Designing a minibinder against an actinomycete deaminase-reductase domain protein

The most distinctive residue at this site is a phenylalanine on a target helix, which the starting binder surrounds with mostly hydrophobic side chains. The target is a bacterial bifunctional deaminase-reductase C-terminal domain-containing protein from Actinomycetes, and the binder has 88 residues. Every structure and effect described here is a model's prediction, untested at the bench.

Target sequence: MGKVVLNGSVSLDGYSAGPNVGDDHPLGEGGERLHRWLFAEGSDRDAEFSASVGAVVLGRRTFDVGLRFWQDTPYPVPSFVLTHEDRPPLKMNSASFTFVTDGPKNAISQARAAAGDKDVLVMAGAESARHVLHAGLVDEIRLQLVPVLLGSGARLLDGLHPTELERIEVTESDDVVHLRFRVLK

Starting binder: SELEYVSIYPAEVDGEEYVRFYFEDKLYLVDEDGNLYLYEDGKLTPVSEDNLEPVKTALFMVVVFSTGWILAQNKKMKDKVKKALFKN

Predicted starting complex, target first:
Amino acid sequence: MGKVVLNGSVSLDGYSAGPNVGDDHPLGEGGERLHRWLFAEGSDRDAEFSASVGAVVLGRRTFDVGLRFWQDTPYPVPSFVLTHEDRPPLKMNSASFTFVTDGPKNAISQARAAAGDKDVLVMAGAESARHVLHAGLVDEIRLQLVPVLLGSGARLLDGLHPTELERIEVTESDDVVHLRFRVLK
Amino acid sequence: SELEYVSIYPAEVDGEEYVRFYFEDKLYLVDEDGNLYLYEDGKLTPVSEDNLEPVKTALFMVVVFSTGWILAQNKKMKDKVKKALFKN
Repeated sequence: MGKVVLNGSVSLDGYSAGPNVGDDHPLGEGGERLHRWLFAEGSDRDAEFSASVGAVVLGRRTFDVGLRFWQDTPYPVPSFVLTHEDRPPLKMNSASFTFVTDGPKNAISQARAAAGDKDVLVMAGAESARHVLHAGLVDEIRLQLVPVLLGSGARLLDGLHPTELERIEVTESDDVVHLRFRVLK
Repeated sequence: SELEYVSIYPAEVDGEEYVRFYFEDKLYLVDEDGNLYLYEDGKLTPVSEDNLEPVKTALFMVVVFSTGWILAQNKKMKDKVKKALFKN
């Protein structure tokens, strides 16, 4: 059975986005720095991770911003959007988005069913990540720790229960430290 | 119905390899050296100086909001995109 994996980039001081997120700053002010590592020389690690994913869960804001830039979904697997707005599935060429209004447990349940034996990726939008983590639904946390202090913005891991983690892996690349933790229950 | 979006894919034009993406219903190409072109009516023209920043921003955001998934699958595509965005 696959794992539920939260994946996201984070500043050393814990932010996943800069302040004042909006149409002019989709990542918040200075938040672009958190994602520069995606363009550095990669490793087989990133390709192997992508291949292990059978479904995606994402927040509404991430979906809305991404939709402005996608011709076709970048996730060639079923995707589930956590939202309060009920709407029909959005079908695209490579895959579809299903909108889930009854909370993170149902979104994860549907994503697991769609993923089969593969993993479910939870994208680290701060609000959606907090909801899924707070519900105890995450098996593994995968972070890219970026060497920057943003000073303010949206915190990725705020408001959580004290929770023990087991370190799975620590590796580095040109611009980030890659961290993987198993969530202990 | 359908919505207009930008996506990123490898492409071949006249025997040369590019990365292609759409932005505001126009097709853009990135060559091996990171140069950005508008592809329109069978012609490649360099992206104008006035449009360079918006087009680069669109390319950056496509990658970010795909969590790098597309680039993780194709090193040659990543190299082209990196040159287009971060040439020194």

That phenylalanine is target F39, initially contacted by binder F60, V63, L71, K78, V81, L85 and F86. Binder M61 lies against target P26, L27 and F69. Substitutions always refer to the binder, and each variant is compared with the baseline, meaning the best design so far.

With E4I/A58L/V64I, computed binding goes down. Binder position 4 stays off the target, L58 rests more fully on target F69 than alanine does, and I64 keeps the valine's partners, target L27 and H35. These contacts don't explain the loss, and the starting design remains the baseline.

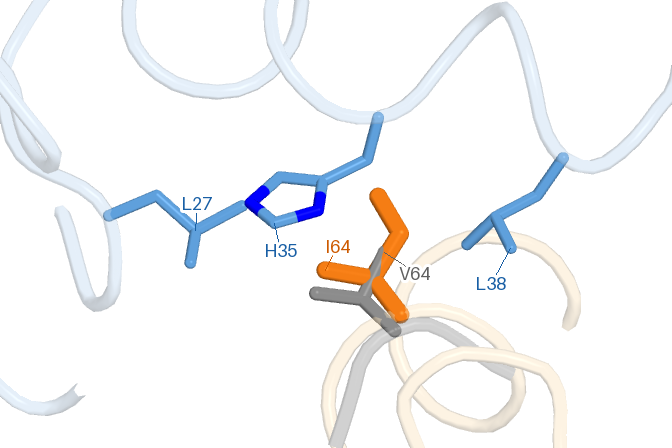
V64I beside target L27, H35 and L38, with the old side chain gray, the new one orange and target residues blue. Dashes in these pictures mark polar contacts in a single prediction; the text counts only contacts that most of the models share.

V6S leaves the modelled interaction about the same. The valine has no lasting target contact, while the serine grazes target D72 and binder A58 settles onto target F69. These small additions bring no clear benefit, so the valine stays.

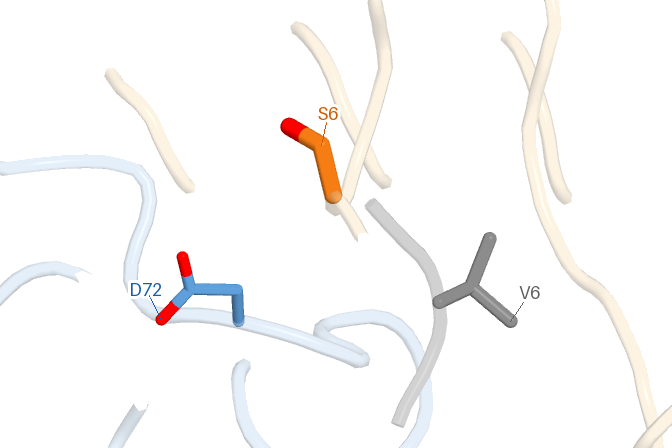
V6S near target D72, with the old binder laid onto the new pose.

K78E makes the modelled interaction weaker. The lysine lies against target F39, whereas the glutamate hydrogen-bonds to target S43, and binder K82 gains a bond to the F39 backbone. The new bonds may not repay the loss of lysine's long aliphatic stem against the ring. K78 is kept.

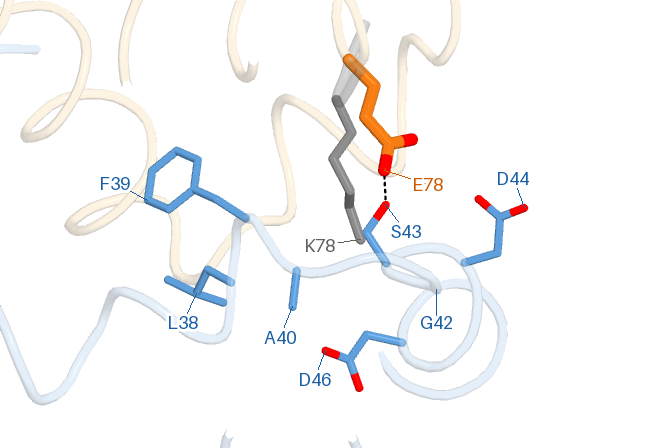
K78E among target F39, S43, D44 and D46.

For Y5D/V64P/W69Q, computed binding falls. Binder W69 covers target S50, V53, V56, Y75 and P76, but glutamine holds none of them. P64 trades target L27 and H35 for P74, D5 only brushes target D72 and N93, and the binder shifts. Losing the large ring is a plausible cause, though not an isolated one, and the variant is dropped.

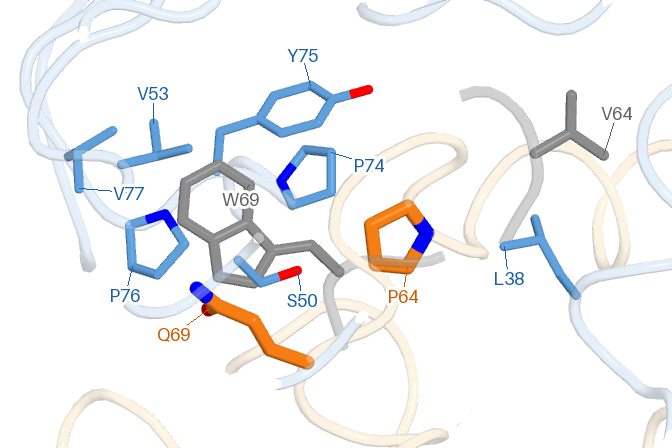
W69Q and V64P with target S50, V53, P74, Y75 and P76.

L71R raises computed binding. The leucine sits on target F39, while the arginine lies against target S50 in a shifted pose. Binder F23 and A58 now meet target F69, and binder T57 meets target P26, although binder S7 loses its hydrogen bond to the target D72 backbone. A positive charge may suit the nearby target D44 and D46, but no salt bridge appears, so the gain could come from the repositioning. This becomes the baseline.

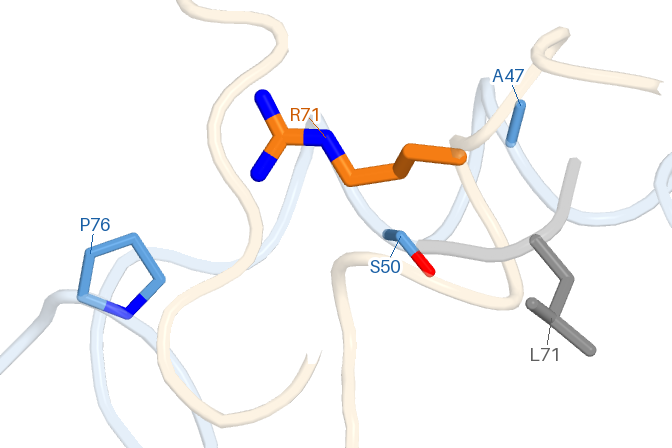
L71R near target A47, S50 and P76, with the old binder superimposed on the new pose.

On this background, V6S makes no real difference to computed binding. The valine's faint touch on target D72 disappears, as does binder V64's contact with target L38. Neither seems to matter much here, and the baseline stands.

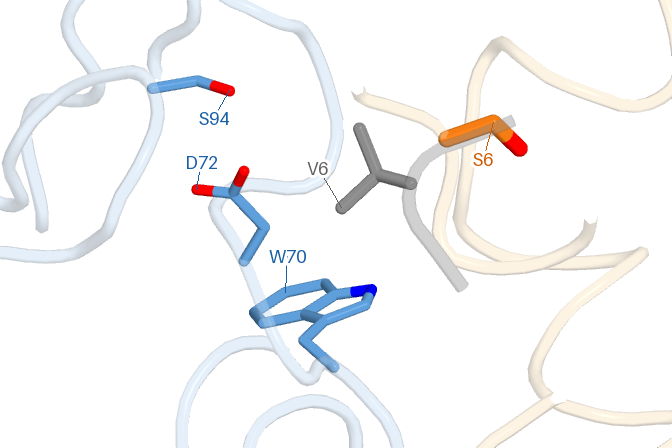
V6S with target W70, D72 and S94.

Y22R/N51D/W69D holds the modelled interaction roughly level. In the baseline pose, binder W69 lies on target L38 and F39 and hydrogen-bonds to the L38 backbone; aspartate merely skims target P74. R22 keeps the contact with target Q71, and position 51 stays clear. As the pose shifts, binder K78 bonds to the target L38 backbone and forms a salt bridge with target D44, perhaps offsetting the lost tryptophan. Nothing is carried forward.

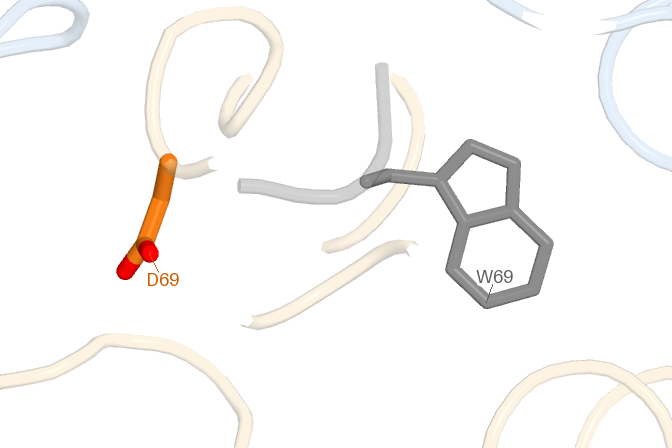
W69D, with the old binder laid onto the new pose and no target residue close enough to draw.

After V6L/A58V/F60Y, computed binding is essentially unchanged. Y60 keeps the ring's contacts with target E32, H35 and F39 and adds hydrogen bonds to the E32 and R36 backbone. V58 still meets target F69, and L6 has no steady partner. The new bonds may only repay the cost of taking a hydroxyl out of water. The baseline is retained.

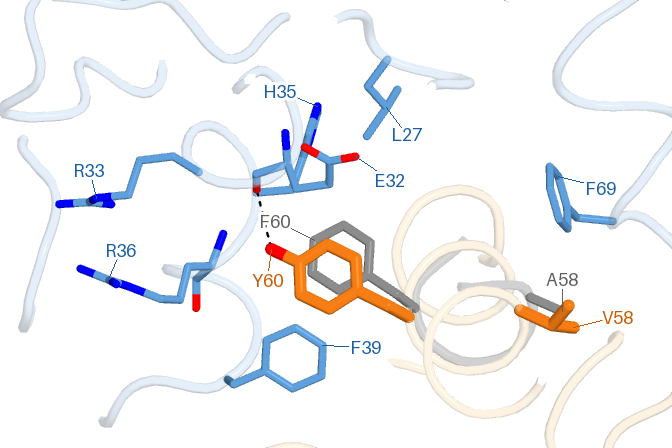
F60Y and A58V with target E32, H35, R36, F39 and F69.

V62W/R71E/F86T makes the modelled interaction much weaker. Threonine gives up F86's hold on target R36 and F39, and W62 swaps packing against target F69 for a bond to its backbone. E71 moves from target S50 to S43, bringing negative charge toward an acidic stretch, and the pose changes. Any of these could contribute, and all are discarded.

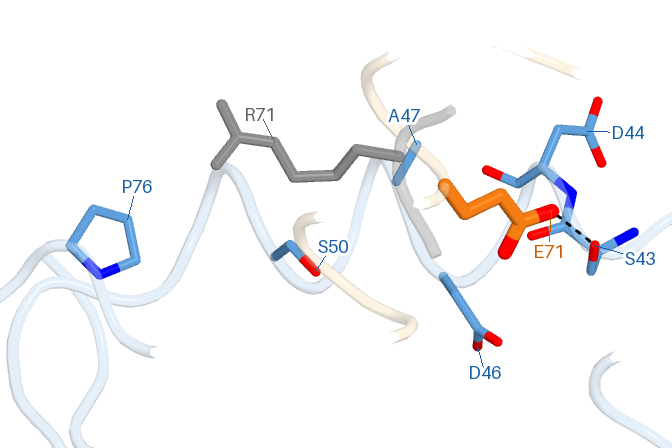
R71E beside target S43, D44, D46 and S50.

With Y22S/T57V/V63A, computed binding drops. S22 hardly reaches target Q71, while V57 and A63 still touch target P26 and F39, respectively. Binder F65 also loses target V65, and binder W69 stops packing against target L38. The smaller side chains at 22 and 63 probably bury less surface. The set is not kept.

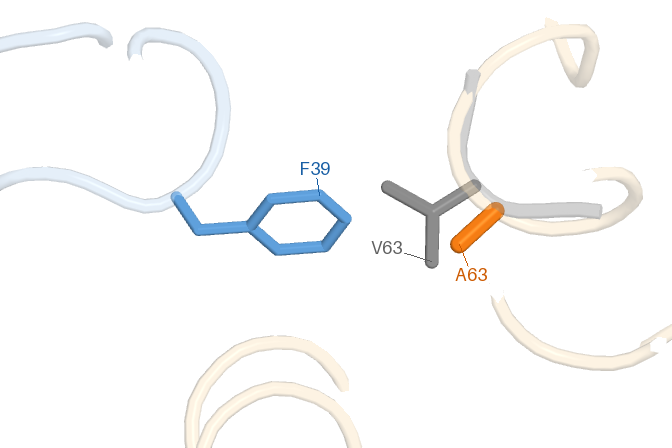
V63A next to target F39.

F86M alone weakens the modelled interaction. Phenylalanine rests against target R36 and F39, and methionine holds neither. Threonine loses the same contacts, which suggests that this spot needs a broad, rigid ring. F86 stays.

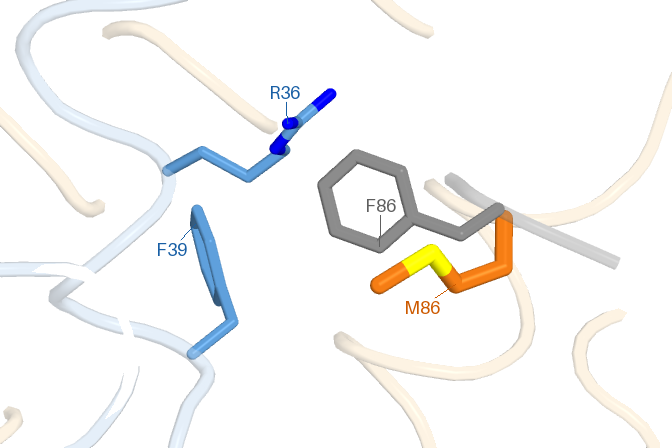
F86M with target R36 and F39.

D79R leaves computed binding about where it is. Neither side chain has a persistent target contact, which probably explains why reversing the charge matters so little. The substitution is not adopted.

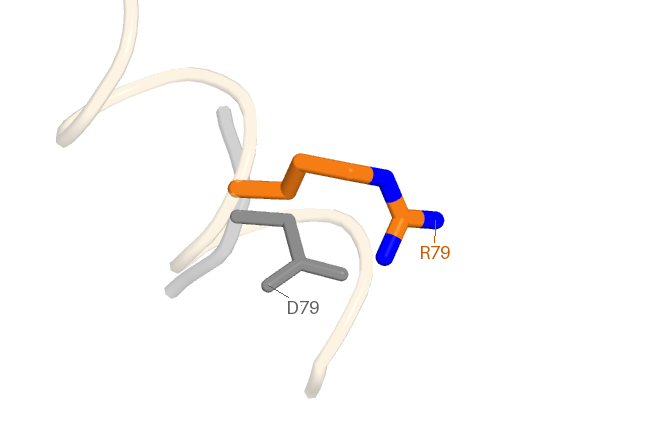
D79R, with no target residue near enough to show.

Under S7G/Y22R/T67P, the modelled interaction gets stronger. P67 keeps threonine's contact with target Y75, G7 and R22 only graze target Q71, and binder F65 loses target V65, so the contacts don't explain the gain. Proline might steady the start of the binder's third helix, but its effect is not isolated. All three substitutions join L71R in the baseline.

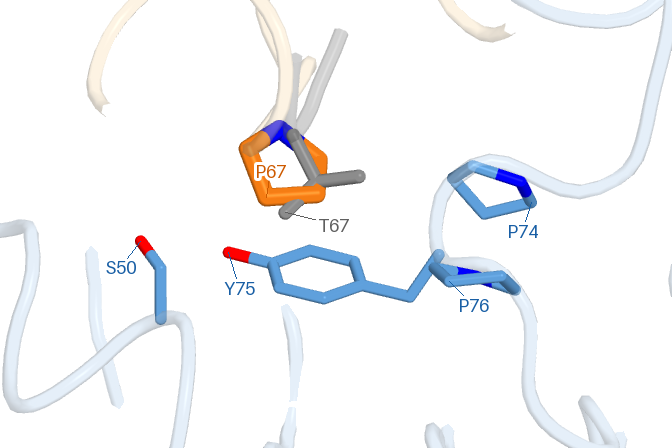
T67P beside target P74, Y75 and P76.

P67F/R71Q/L85M sends computed binding down. F67 leaves target Y75 for N7, W37, L38 and F49. Q71 exchanges target A47 for D46 and a bond to the L38 backbone, while M85 stays on target F39. In the altered pose, binder W69 loses its own bond to L38 and binder F65 loses target L27. The new contacts seem to come at the expense of established ones, and the baseline holds.

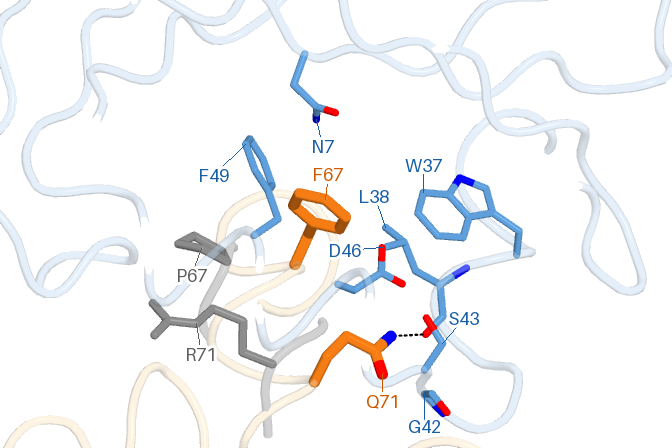
P67F and R71Q near target W37, L38, D46 and F49, with the old binder overlaid on the new pose.

V6S on the current baseline lowers computed binding. Unlike the valine, the serine contacts target W70, and the backbone of binder F65 bonds to that residue too, but binder R71 comes off target A47. Since V6S is neutral on earlier backgrounds, its cost probably depends on the surrounding interface. V6 is retained.

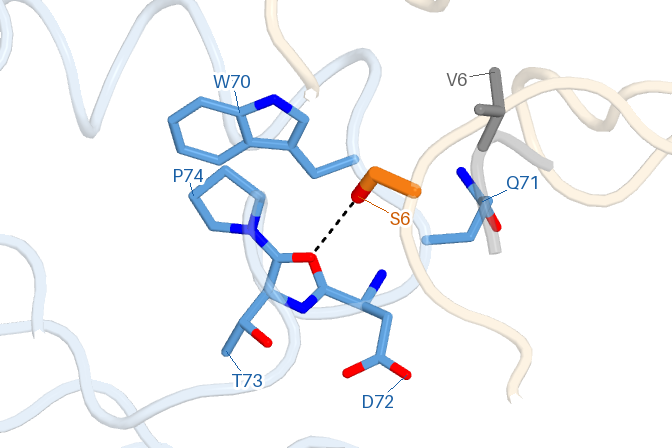
V6S alongside target W70, Q71 and D72.

With W69D by itself, the modelled interaction gets weaker. Aspartate loses both the packing against target F39 and the bond to the target L38 backbone. The binder moves, and its I70 and R71 leave target A47. The K78 contacts gained in the earlier W69D combination are not gained here, which may explain the different result. W69 stays.

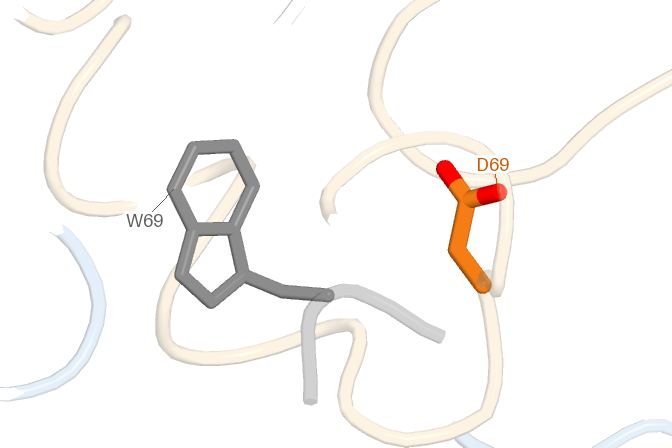
W69D, with the old binder superimposed on the new pose and no target residue within drawing range.

Y5K brings computed binding down sharply. The tyrosine lies along target D72, P74, Y75 and P76 and hydrogen-bonds to the backbone of T73, P74 and Y75. Lysine keeps none of this, and binder R71 also loses target A47. A flexible, charged chain apparently cannot replace a flat ring and hydroxyl on this proline-rich loop, so Y5 is kept.

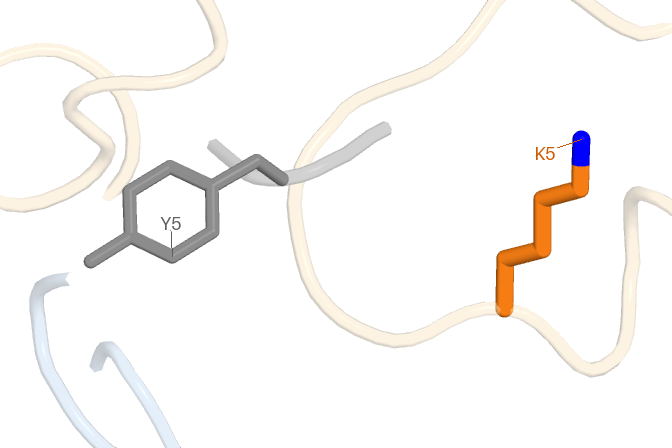
Y5K, with the old binder laid onto the new pose and no target residue close enough to appear.

The best design overall is S7G/Y22R/T67P/L71R, with computed binding far stronger than at the start.

Final binder: SELEYVGIYPAEVDGEEYVRFRFEDKLYLVDEDGNLYLYEDGKLTPVSEDNLEPVKTALFMVVVFSPGWIRAQNKKMKDKVKKALFKN

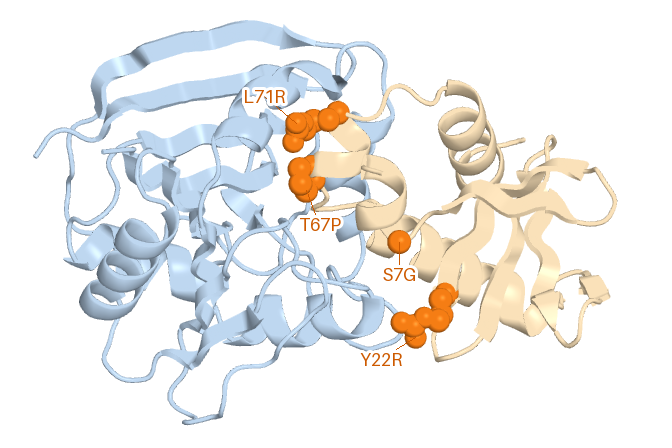
The final complex, with the target pale blue, the binder pale orange and side chains that differ from the start as orange spheres.

For this target, the predictions favor a largely hydrophobic collar around target F39, supplied by binder F60, V63, W69, K82, L85 and F86. Single substitutions support keeping the rings at 69 and 86, and lysine over glutamate at 78. They strongly favor tyrosine over lysine at binder position 5, where it combines packing with hydrogen bonds to the backbone of the target's D72 to P76 loop.

Binder F23, T57, A58 and M61 cover the target patch of P26, L27 and F69, while binder V64 and F65 meet target H35, although none of these positions is tested alone. At binder position 71, near the target's acidic stretch, arginine is preferred to leucine. Proline at 67, against target Y75, is supported only together with binder G7 and R22.

The predictions argue against trading the rings at 5, 69 and 86 for charged or flexible side chains, and against assuming that extra hydrogen bonds will help. They also favor rechecking a seemingly harmless substitution whenever the rest of the binder changes.